Engineer: The target is a DUF2383 domain-containing protein from Eubacteriales. Its sequence: MKDDCTLLNHIRQTTEMGVEGIDSVMEYADGSFRQALEQQRTEYRKLHDSADTLLRRHNGVPEDLSSFAKWSSELSAGLKTMMDSSQSNLARMMIEGSTMGVTKSLQTMKTCDVRDKAVSNLAEKLLATEQANIDQMKTFL

The starting minibinder, 74 residues long: ESLYEKLEKSGYSDEKKEVLKEIFEYVEEKSKSTNSKKIEIVEKVLEKVLKEGGSVSYYALEFLKFRVQMFLNQ

A model of the two together, with the target as the first chain:
């Protein structure tokens, strides 16, 4: 139960990070690259909502990233004019973010003794989603 | 006053301080090879984080570290 909530909060936070990362680069994206980012953002929101629902069922306390969103937005705004906004560089940044998501998720899954199969299945779905996102972004390098 | 000196006054727990020190070390390393205006912008954000009185969660600091790394790794 405690480990179930830890993994669920990790999923919520990783997907919040995914949405924030996409939103920070969306204004530079067009064409099929933009469509891919919009699709990835939708998938992150679905995973977030699923993890949130399970967290509530486990009576878990949400560990919010609201202060992170503020500071991340300030970084993005402050760096806007110095950003390498080429599609290749933005795709590289997305790949790096998704790779961190994979490694942090694997580490968290190894240290958590999760009892609820729905929680472990959702974590596996996050891993598959992050890997698919990496593969998709490679086509834009 | 350095970011490290501000950190000591910041109200962050020891665990959170270690994450912030990792961010400061990364910024220091990258300042050798990165546009000084980028470094200044990042440092200004870190100063604001230090003024939060220790309230930024451990997870939020870990993600901030990653975000700083991503932006400075261009």
């Amino acid at each position: 139960m405690k480990d179930d909530c830890t993994l669920l909060n990790h999923i919520r936070q990783t997907t919040e990070m995914g949405v924030e990362g996409i939103d920070s680069v969306m204004e530079y994206a067009d064409g099929s690259f933009r469509q891919a980012l919009e699709q990835q953002r939708t998938e992150y929101r679905k995973l977030h909502d699923s993890a949130d629902t399970l967290l509530r069922r486990h009576n878990g306390v949400p560990e919010d990233l609201s202060s992170f969103a503020k500071w991340s937005s300030e970084l993005s705004a402050g760096l806007k004019t110095m950003m390498d906004s080429s599609q290749s560089n933005l795709a590289r940044m997305m790949i790096e973010g998704s790779t961190m998501g994979v490694t942090k998720s694997l580490q968290t899954m190894k240290t958590c003794d999760v009892r609820d199969k729905a929680v472990s299945n959702l974590a596996e779905k996050l891993l598959a989603t992050e890997q698919a996102n990496i593969d998709q972004m490679k086509t834009f390098l | 006053e350095s970011l490290y000196e501000k950190l000591e006054k910041s109200g962050y727990s020891d665990e959170k301080k270690e994450v912030l020190k990792e961010i400061f070390e990364y910024v220091e390393e990258k300042s050798k090879s990165t546009n000084s205006k980028k470094i200044e912008i990042v440092e200004k954000v870190l100063e604001k984080v230090l003024k939060e009185g220790g309230s930024v969660s451990y997870y939020a600091l870990e993600f901030l570290k990653f975000r700083v790394q991503m932006f400075l790794n261009q």

What is the site like?

Analyst: It is mostly helical, with hydrophobic target residues such as Met17, Phe68, Trp71, Leu75 and Met100 among polar ones such as Ser72, Glu74 and Lys104. The binder meets it with helices 3 and 4. All structures and outcomes here are computed predictions, not measurements. Each step changes the baseline, the best binder so far.

Engineer: What do Glu52Asp and Ala60Pro do to the strength of the complex?

Analyst: They are predicted to strengthen it greatly, giving a new baseline. Asp52, in helix 3, keeps its contact with target Trp71 and adds a hydrogen bond to Ser67. In helix 4, Ala60 only grazed the target, whereas proline's ring rests against Gln13, Leu65 and Phe68. Either change could be responsible.

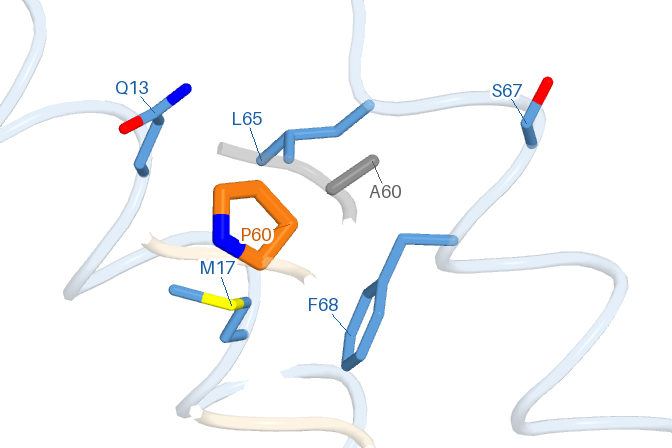
Ala60Pro near target Gln13, Leu65 and Phe68, with the old side chain gray, the new one orange and target residues blue. Dashes in these pictures mark polar contacts in a single prediction; the description keeps to bonds found in a majority of the models.

Engineer: How do Ser57Asn and Arg67Phe affect binding?

Analyst: Negatively, and the predicted drop is large. The loop's Ser57 hydrogen-bonded to target Gln13 and Glu63, which asparagine hardly reaches. Helix 4's Arg67 bonded to Ser24, Ser72 and Ser76; phenylalanine just leans on Leu75. Losing those bonds probably hurts.

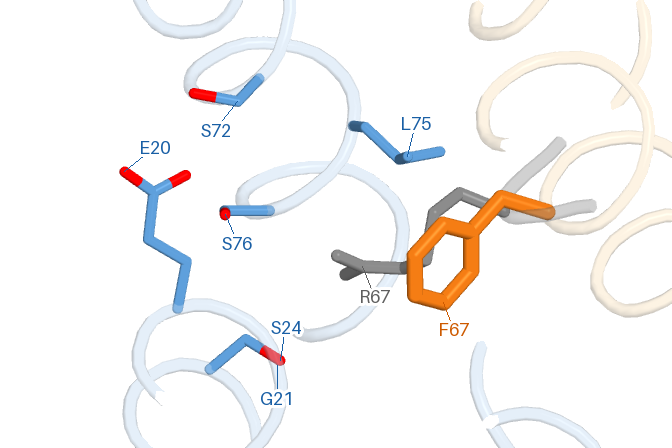
Arg67Phe near target Ser24, Ser72, Leu75 and Ser76.

Engineer: With Phe63Met and Gln74Asn, does the binder become less sticky?

Analyst: No, stickier in the prediction, so both carry forward. Flexible Met63, in helix 4, covers the same target residues as phenylalanine: Met17, Phe68 and Met100. At the binder's tail, Asn74 gives up glutamine's contacts with Met83 and Asp84 in this model. The contacts don't clearly explain the gain.

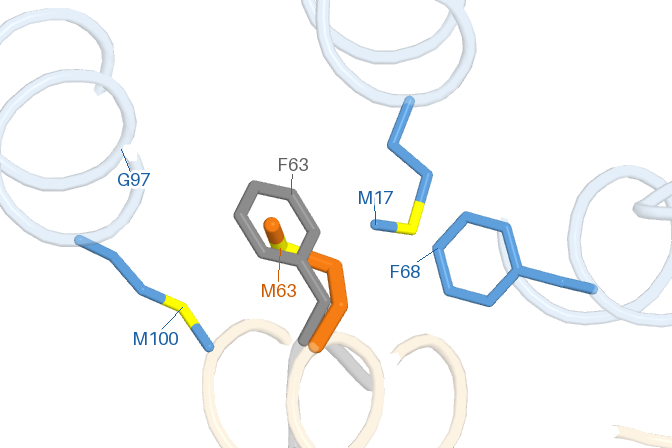
Phe63Met among target Met17, Phe68 and Met100.

Engineer: Good or bad for binding: Lys38Arg with Phe66His?

Analyst: Bad, as modelled. Arg38, in helix 3, stays against target Leu79 and Met82, adding a bond to Met82's backbone. His66, in helix 4, bonds to Glu96 but loses phenylalanine's contact with Gly97. The salt bridge from binder Glu62 to target Lys104 also goes, so the losses may outweigh the new bonds.

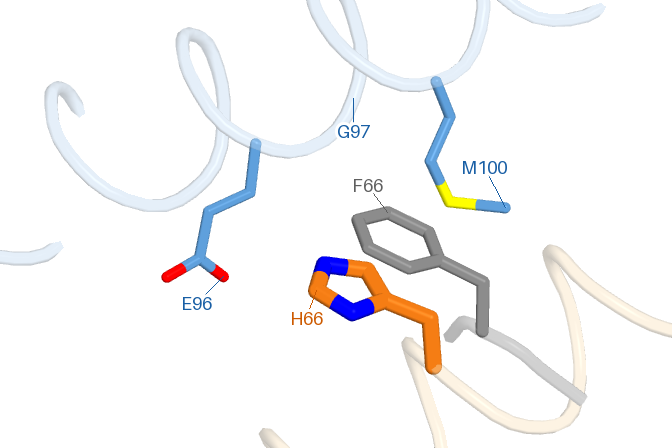
Phe66His beside target Glu96, Gly97 and Met100.

Engineer: I only have budget for variants that improve binding. Does Val45Asp with Lys48Trp qualify?

Analyst: It doesn't; predicted binding falls sharply, with no reliable placement of the binder. In helix 3, Val45 sat against target Trp71, Glu74 and Leu75, and Lys48 paired with Glu74. The variant likely puts a negative charge near that glutamate while removing its positive partner.

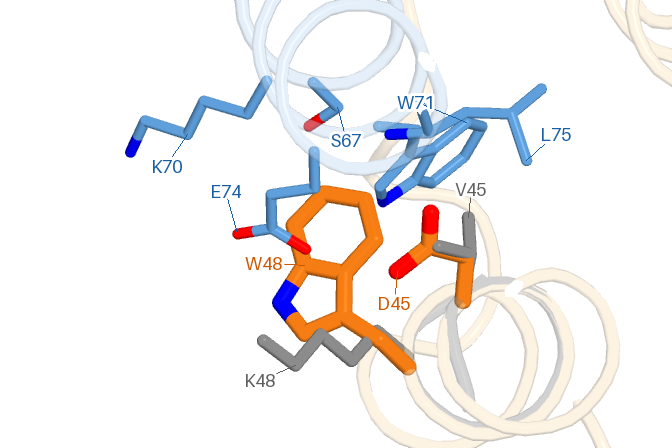
Val45Asp and Lys48Trp laid onto the earlier pose, near target Trp71, Glu74 and Leu75.

Engineer: What do Asp52Leu and Leu61Phe do to the complex?

Analyst: They weaken it greatly in the prediction, leaving its arrangement uncertain. Asp52 hydrogen-bonded to target Trp71 in the baseline, which leucine's side chain cannot do. Leu61, in helix 4, only brushed Trp71, and a bulkier ring might crowd it.

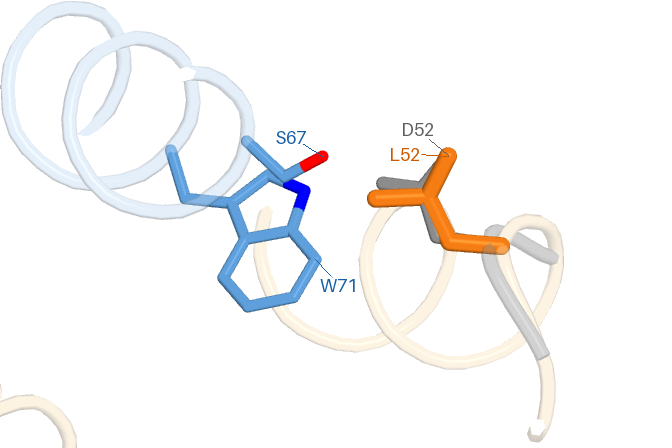
Asp52Leu laid onto the earlier pose, near target Ser67 and Trp71.

Engineer: What's the effect of Val45Ile and Leu64Phe?

Analyst: Positive, as computed, and this becomes the baseline. Ile45 keeps valine's contacts with target Glu74 and Leu75, though not Trp71. In helix 4, Leu64 met only Trp71, while phenylalanine also reaches Phe68. Larger nonpolar side chains plausibly fill this hydrophobic stretch better, though the credit can't be divided.

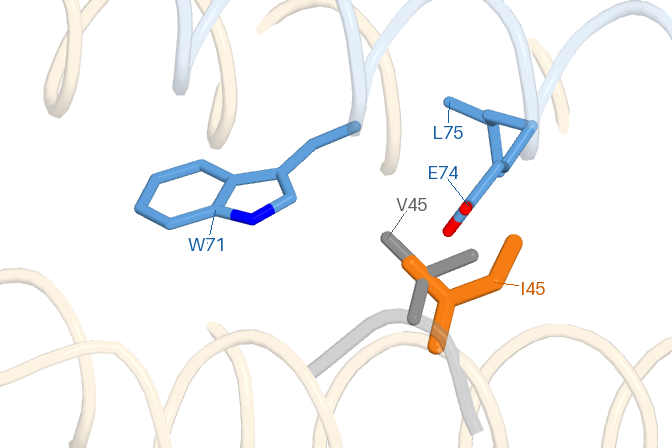
Val45Ile beside target Trp71, Glu74 and Leu75.

Engineer: Do Ile45Arg and Asn74Ser make it less sticky?

Analyst: Yes, far less, by prediction, and no dependable pose emerges. Arginine brings a charge to where Ile45 lay against target Leu75. Asn74, in the current baseline, touches Met83 and bonds to Asp84's backbone, which may be too far for serine.

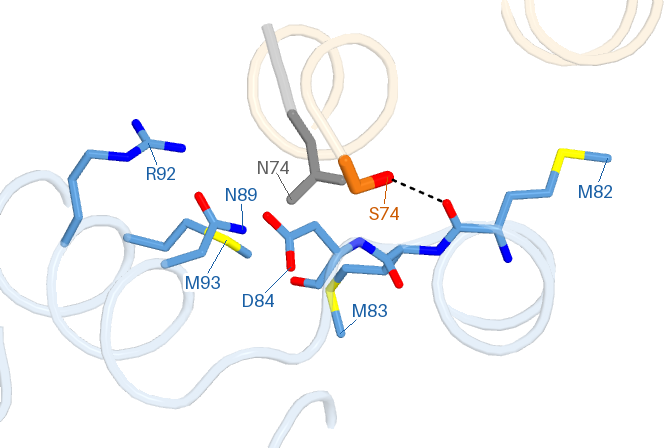
Asn74Ser near target Met83, Asp84 and Asn89.

Engineer: Are Tyr59Arg and Asn74Pro good or bad?

Analyst: Bad for predicted binding. Tyr59, in helix 4, spread across target His10, Gln13, Thr14, Met17 and Lys104, hydrogen-bonding to Thr14. Arginine keeps only Gln13, suggesting the broad ring matters. Pro74 also loses the bond to Asp84.

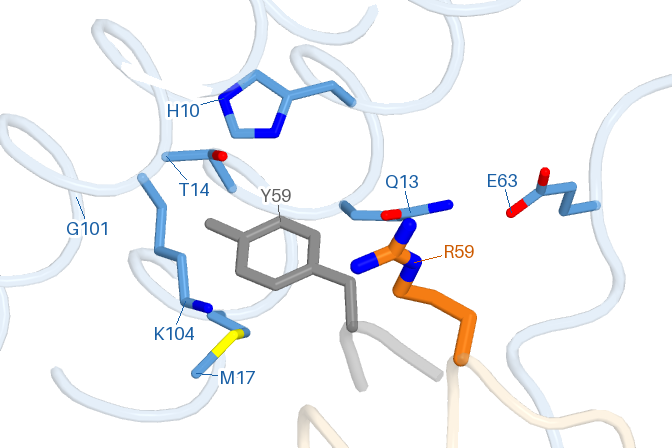
Tyr59Arg near target His10, Gln13, Thr14, Met17 and Lys104.

Engineer: Does Phe64Leu with Arg67His earn a place in the budget?

Analyst: No; expected binding plunges and the pose becomes doubtful. Phe64 bridged target Phe68 and Trp71. Arg67 formed a salt bridge with Glu20 and bonded to Ser72 and Met17's backbone. Earlier baselines tolerated Leu64, so I suspect mainly histidine, which is shorter than arginine and mostly uncharged.

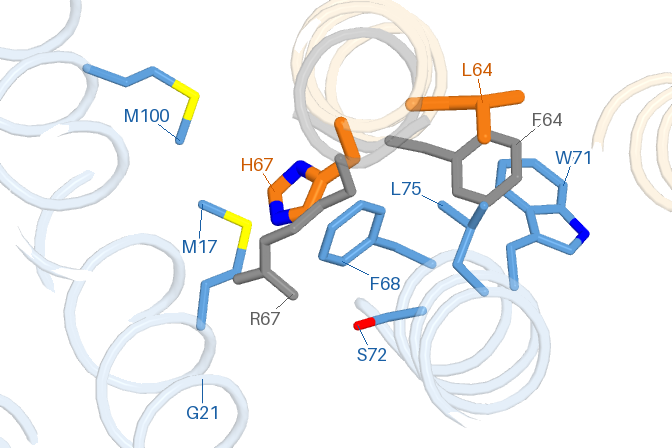
Arg67His and Phe64Leu near target Met17, Phe68, Trp71 and Ser72.

Engineer: How do Asp52Tyr and Phe64Met alter the strength of the complex?

Analyst: They are predicted to weaken it severely. Tyr52 touches target Ser67 but lacks aspartate's hydrogen bond to it and contact with Trp71. Met64 keeps Trp71 but loses Phe68. Both changes seem to loosen the fit around that aromatic pair.

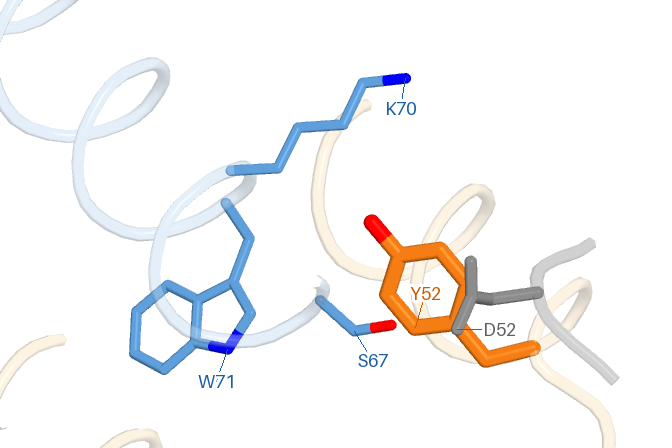
Asp52Tyr beside target Ser67, Lys70 and Trp71.

Engineer: The effect of Val42Tyr and Glu62Asp?

Analyst: Negative, in the model. In helix 3, Tyr42 reaches target Leu75 and Leu79, which valine only skimmed, and Asp62, in helix 4, retains the bridge to Lys104. Those contacts don't explain the decline, though binder Met63 slips off target Phe68.

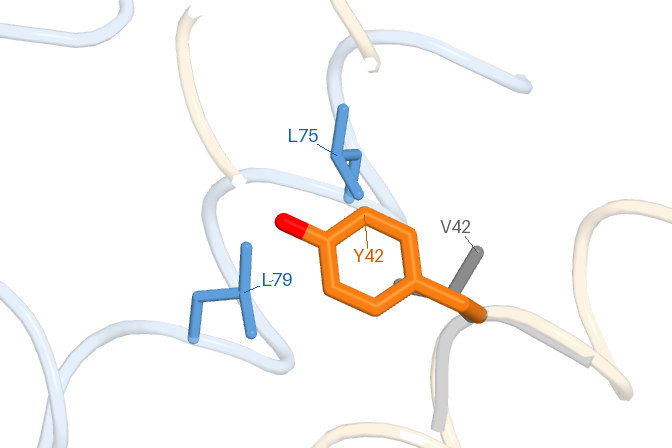
Val42Tyr beside target Leu75 and Leu79.

Engineer: Is it less sticky with Tyr12Met and Arg67Tyr?

Analyst: Yes, much less, the prediction says. Loop residue 12 goes from glancing contact with target Trp71 to nothing consistent. Tyr67 bonds to the backbones of Met17 and Gly21 and lies against Phe68 and Ser72, but cannot form the Glu20 salt bridge. Extra packing apparently doesn't replace the charge.

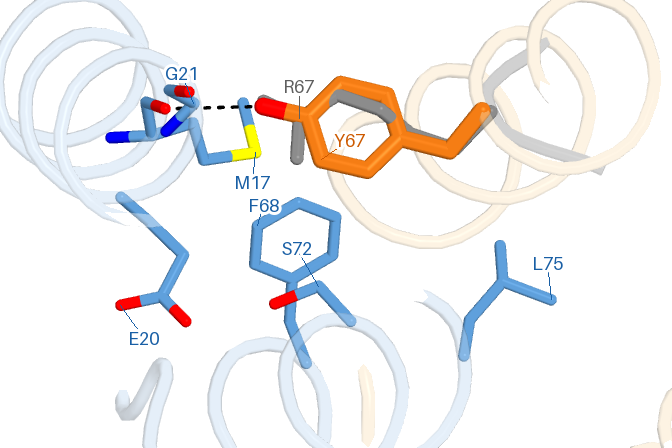
Arg67Tyr among target Met17, Glu20, Gly21, Phe68 and Ser72.

Engineer: Good or bad: Lys37Met and Phe64Tyr?

Analyst: Predicted to be bad. Residue 37, in helix 3, hardly meets target Met82 either way, and Tyr64 keeps Phe68 and Trp71. The contacts leave this unexplained; a hydroxyl may be unwelcome in such nonpolar surroundings.

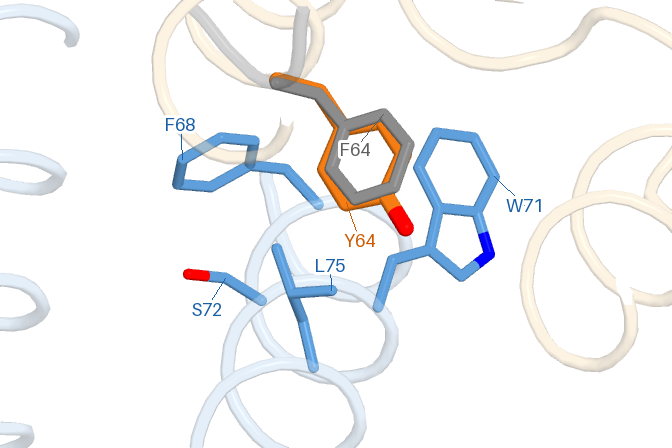
Phe64Tyr beside target Phe68 and Trp71.

Engineer: Would Asp52Glu with Arg67Gly qualify for funding?

Analyst: It wouldn't; computed binding drops steeply. The longer Glu52 trades target Ser67 and Trp71 for a salt bridge with Lys70. Glycine gives up all of Arg67's polar bonds and may also destabilize helix 4.

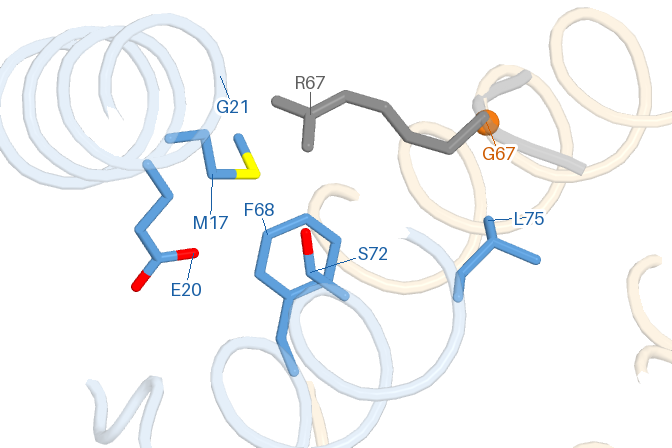
Arg67Gly near target Met17, Glu20, Ser72 and Leu75.

Engineer: What do Leu61Val and Phe71Arg do to the complex?

Analyst: They weaken it drastically in the model, which finds no trustworthy pose. Leu61 was marginal, but Phe71, in helix 4, nestled among target Leu75, Ser76, Leu79, Met83 and Met93. Burying a charge in that largely oily pocket is the likelier problem.

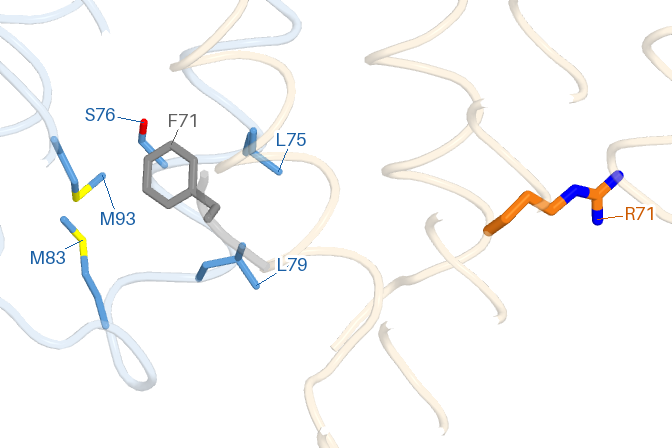
Phe71Arg laid onto the earlier pose, among target Leu75, Leu79, Met83 and Met93.

Engineer: And the effect of Ile45Ser with Pro60Ala?

Analyst: Strongly negative, as predicted. Ser45 bonds to target Trp71's backbone but abandons Glu74 and Leu75. Ala60 meets Trp71 instead of proline's Gln13, Met17, Leu65 and Phe68. Binder Lys38 and Ile41 also leave target Leu79, suggesting that the smaller side chains let the binder shift.

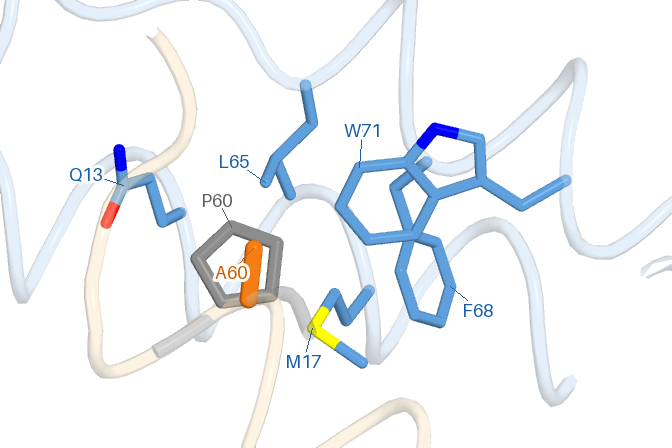
Pro60Ala near target Gln13, Met17, Leu65, Phe68 and Trp71.

Engineer: Does it become less sticky with Lys48Leu and Arg67Lys?

Analyst: No, about equally sticky in the prediction, so the baseline stays. Leu48 exchanges the salt bridge to target Glu74 for packing against Lys70 and Trp71. Lys67 loses the bond to Met17's backbone but keeps Glu20 and Ser72, suggesting another long, positive side chain can serve.

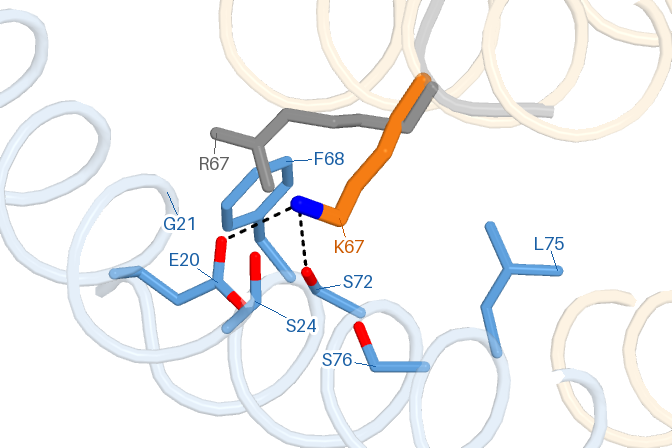
Arg67Lys near target Glu20, Ser72 and Leu75.

Engineer: Which design comes out best overall?

Analyst: The one carrying Val45Ile, Glu52Asp, Ala60Pro, Phe63Met, Leu64Phe and Gln74Asn. It is predicted to bind far better than the start, with a confidently modelled interface. Its sequence: ESLYEKLEKSGYSDEKKEVLKEIFEYVEEKSKSTNSKKIEIVEKILEKVLKDGGSVSYYPLEMFKFRVQMFLNN

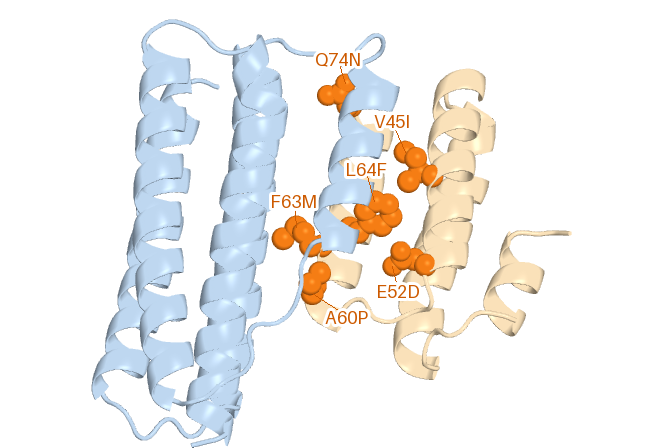
The whole final complex, target pale blue and binder pale orange, with side chains that differ from the start as orange spheres.

Engineer: So what does this target want from a binder?

Analyst: The changes came in pairs, so single-position preferences are inferences. The predictions favor a nonpolar center: binder Ile45 against target Leu75, Pro60 and Met63 against Met17 and Phe68, Phe64 across Phe68 and Trp71, Phe66 on Met100, and Phe71 in the pocket by Leu79 and Met93.

Around it, they favor binder Tyr59 lying across target His10 to Met17, a short aspartate at 52 for Ser67, and arginine or perhaps lysine at 67 for Glu20 and Ser72. Binder Glu62 pairs with target Lys104 and Asn74 bonds to Asp84, while Lys48's salt bridge looks replaceable.

They disfavor charged or polar side chains at binder position 45, a charge at 71, larger residues at 52, and rings or glycine at 67. A new hydrogen bond seems poor payment for lost packing.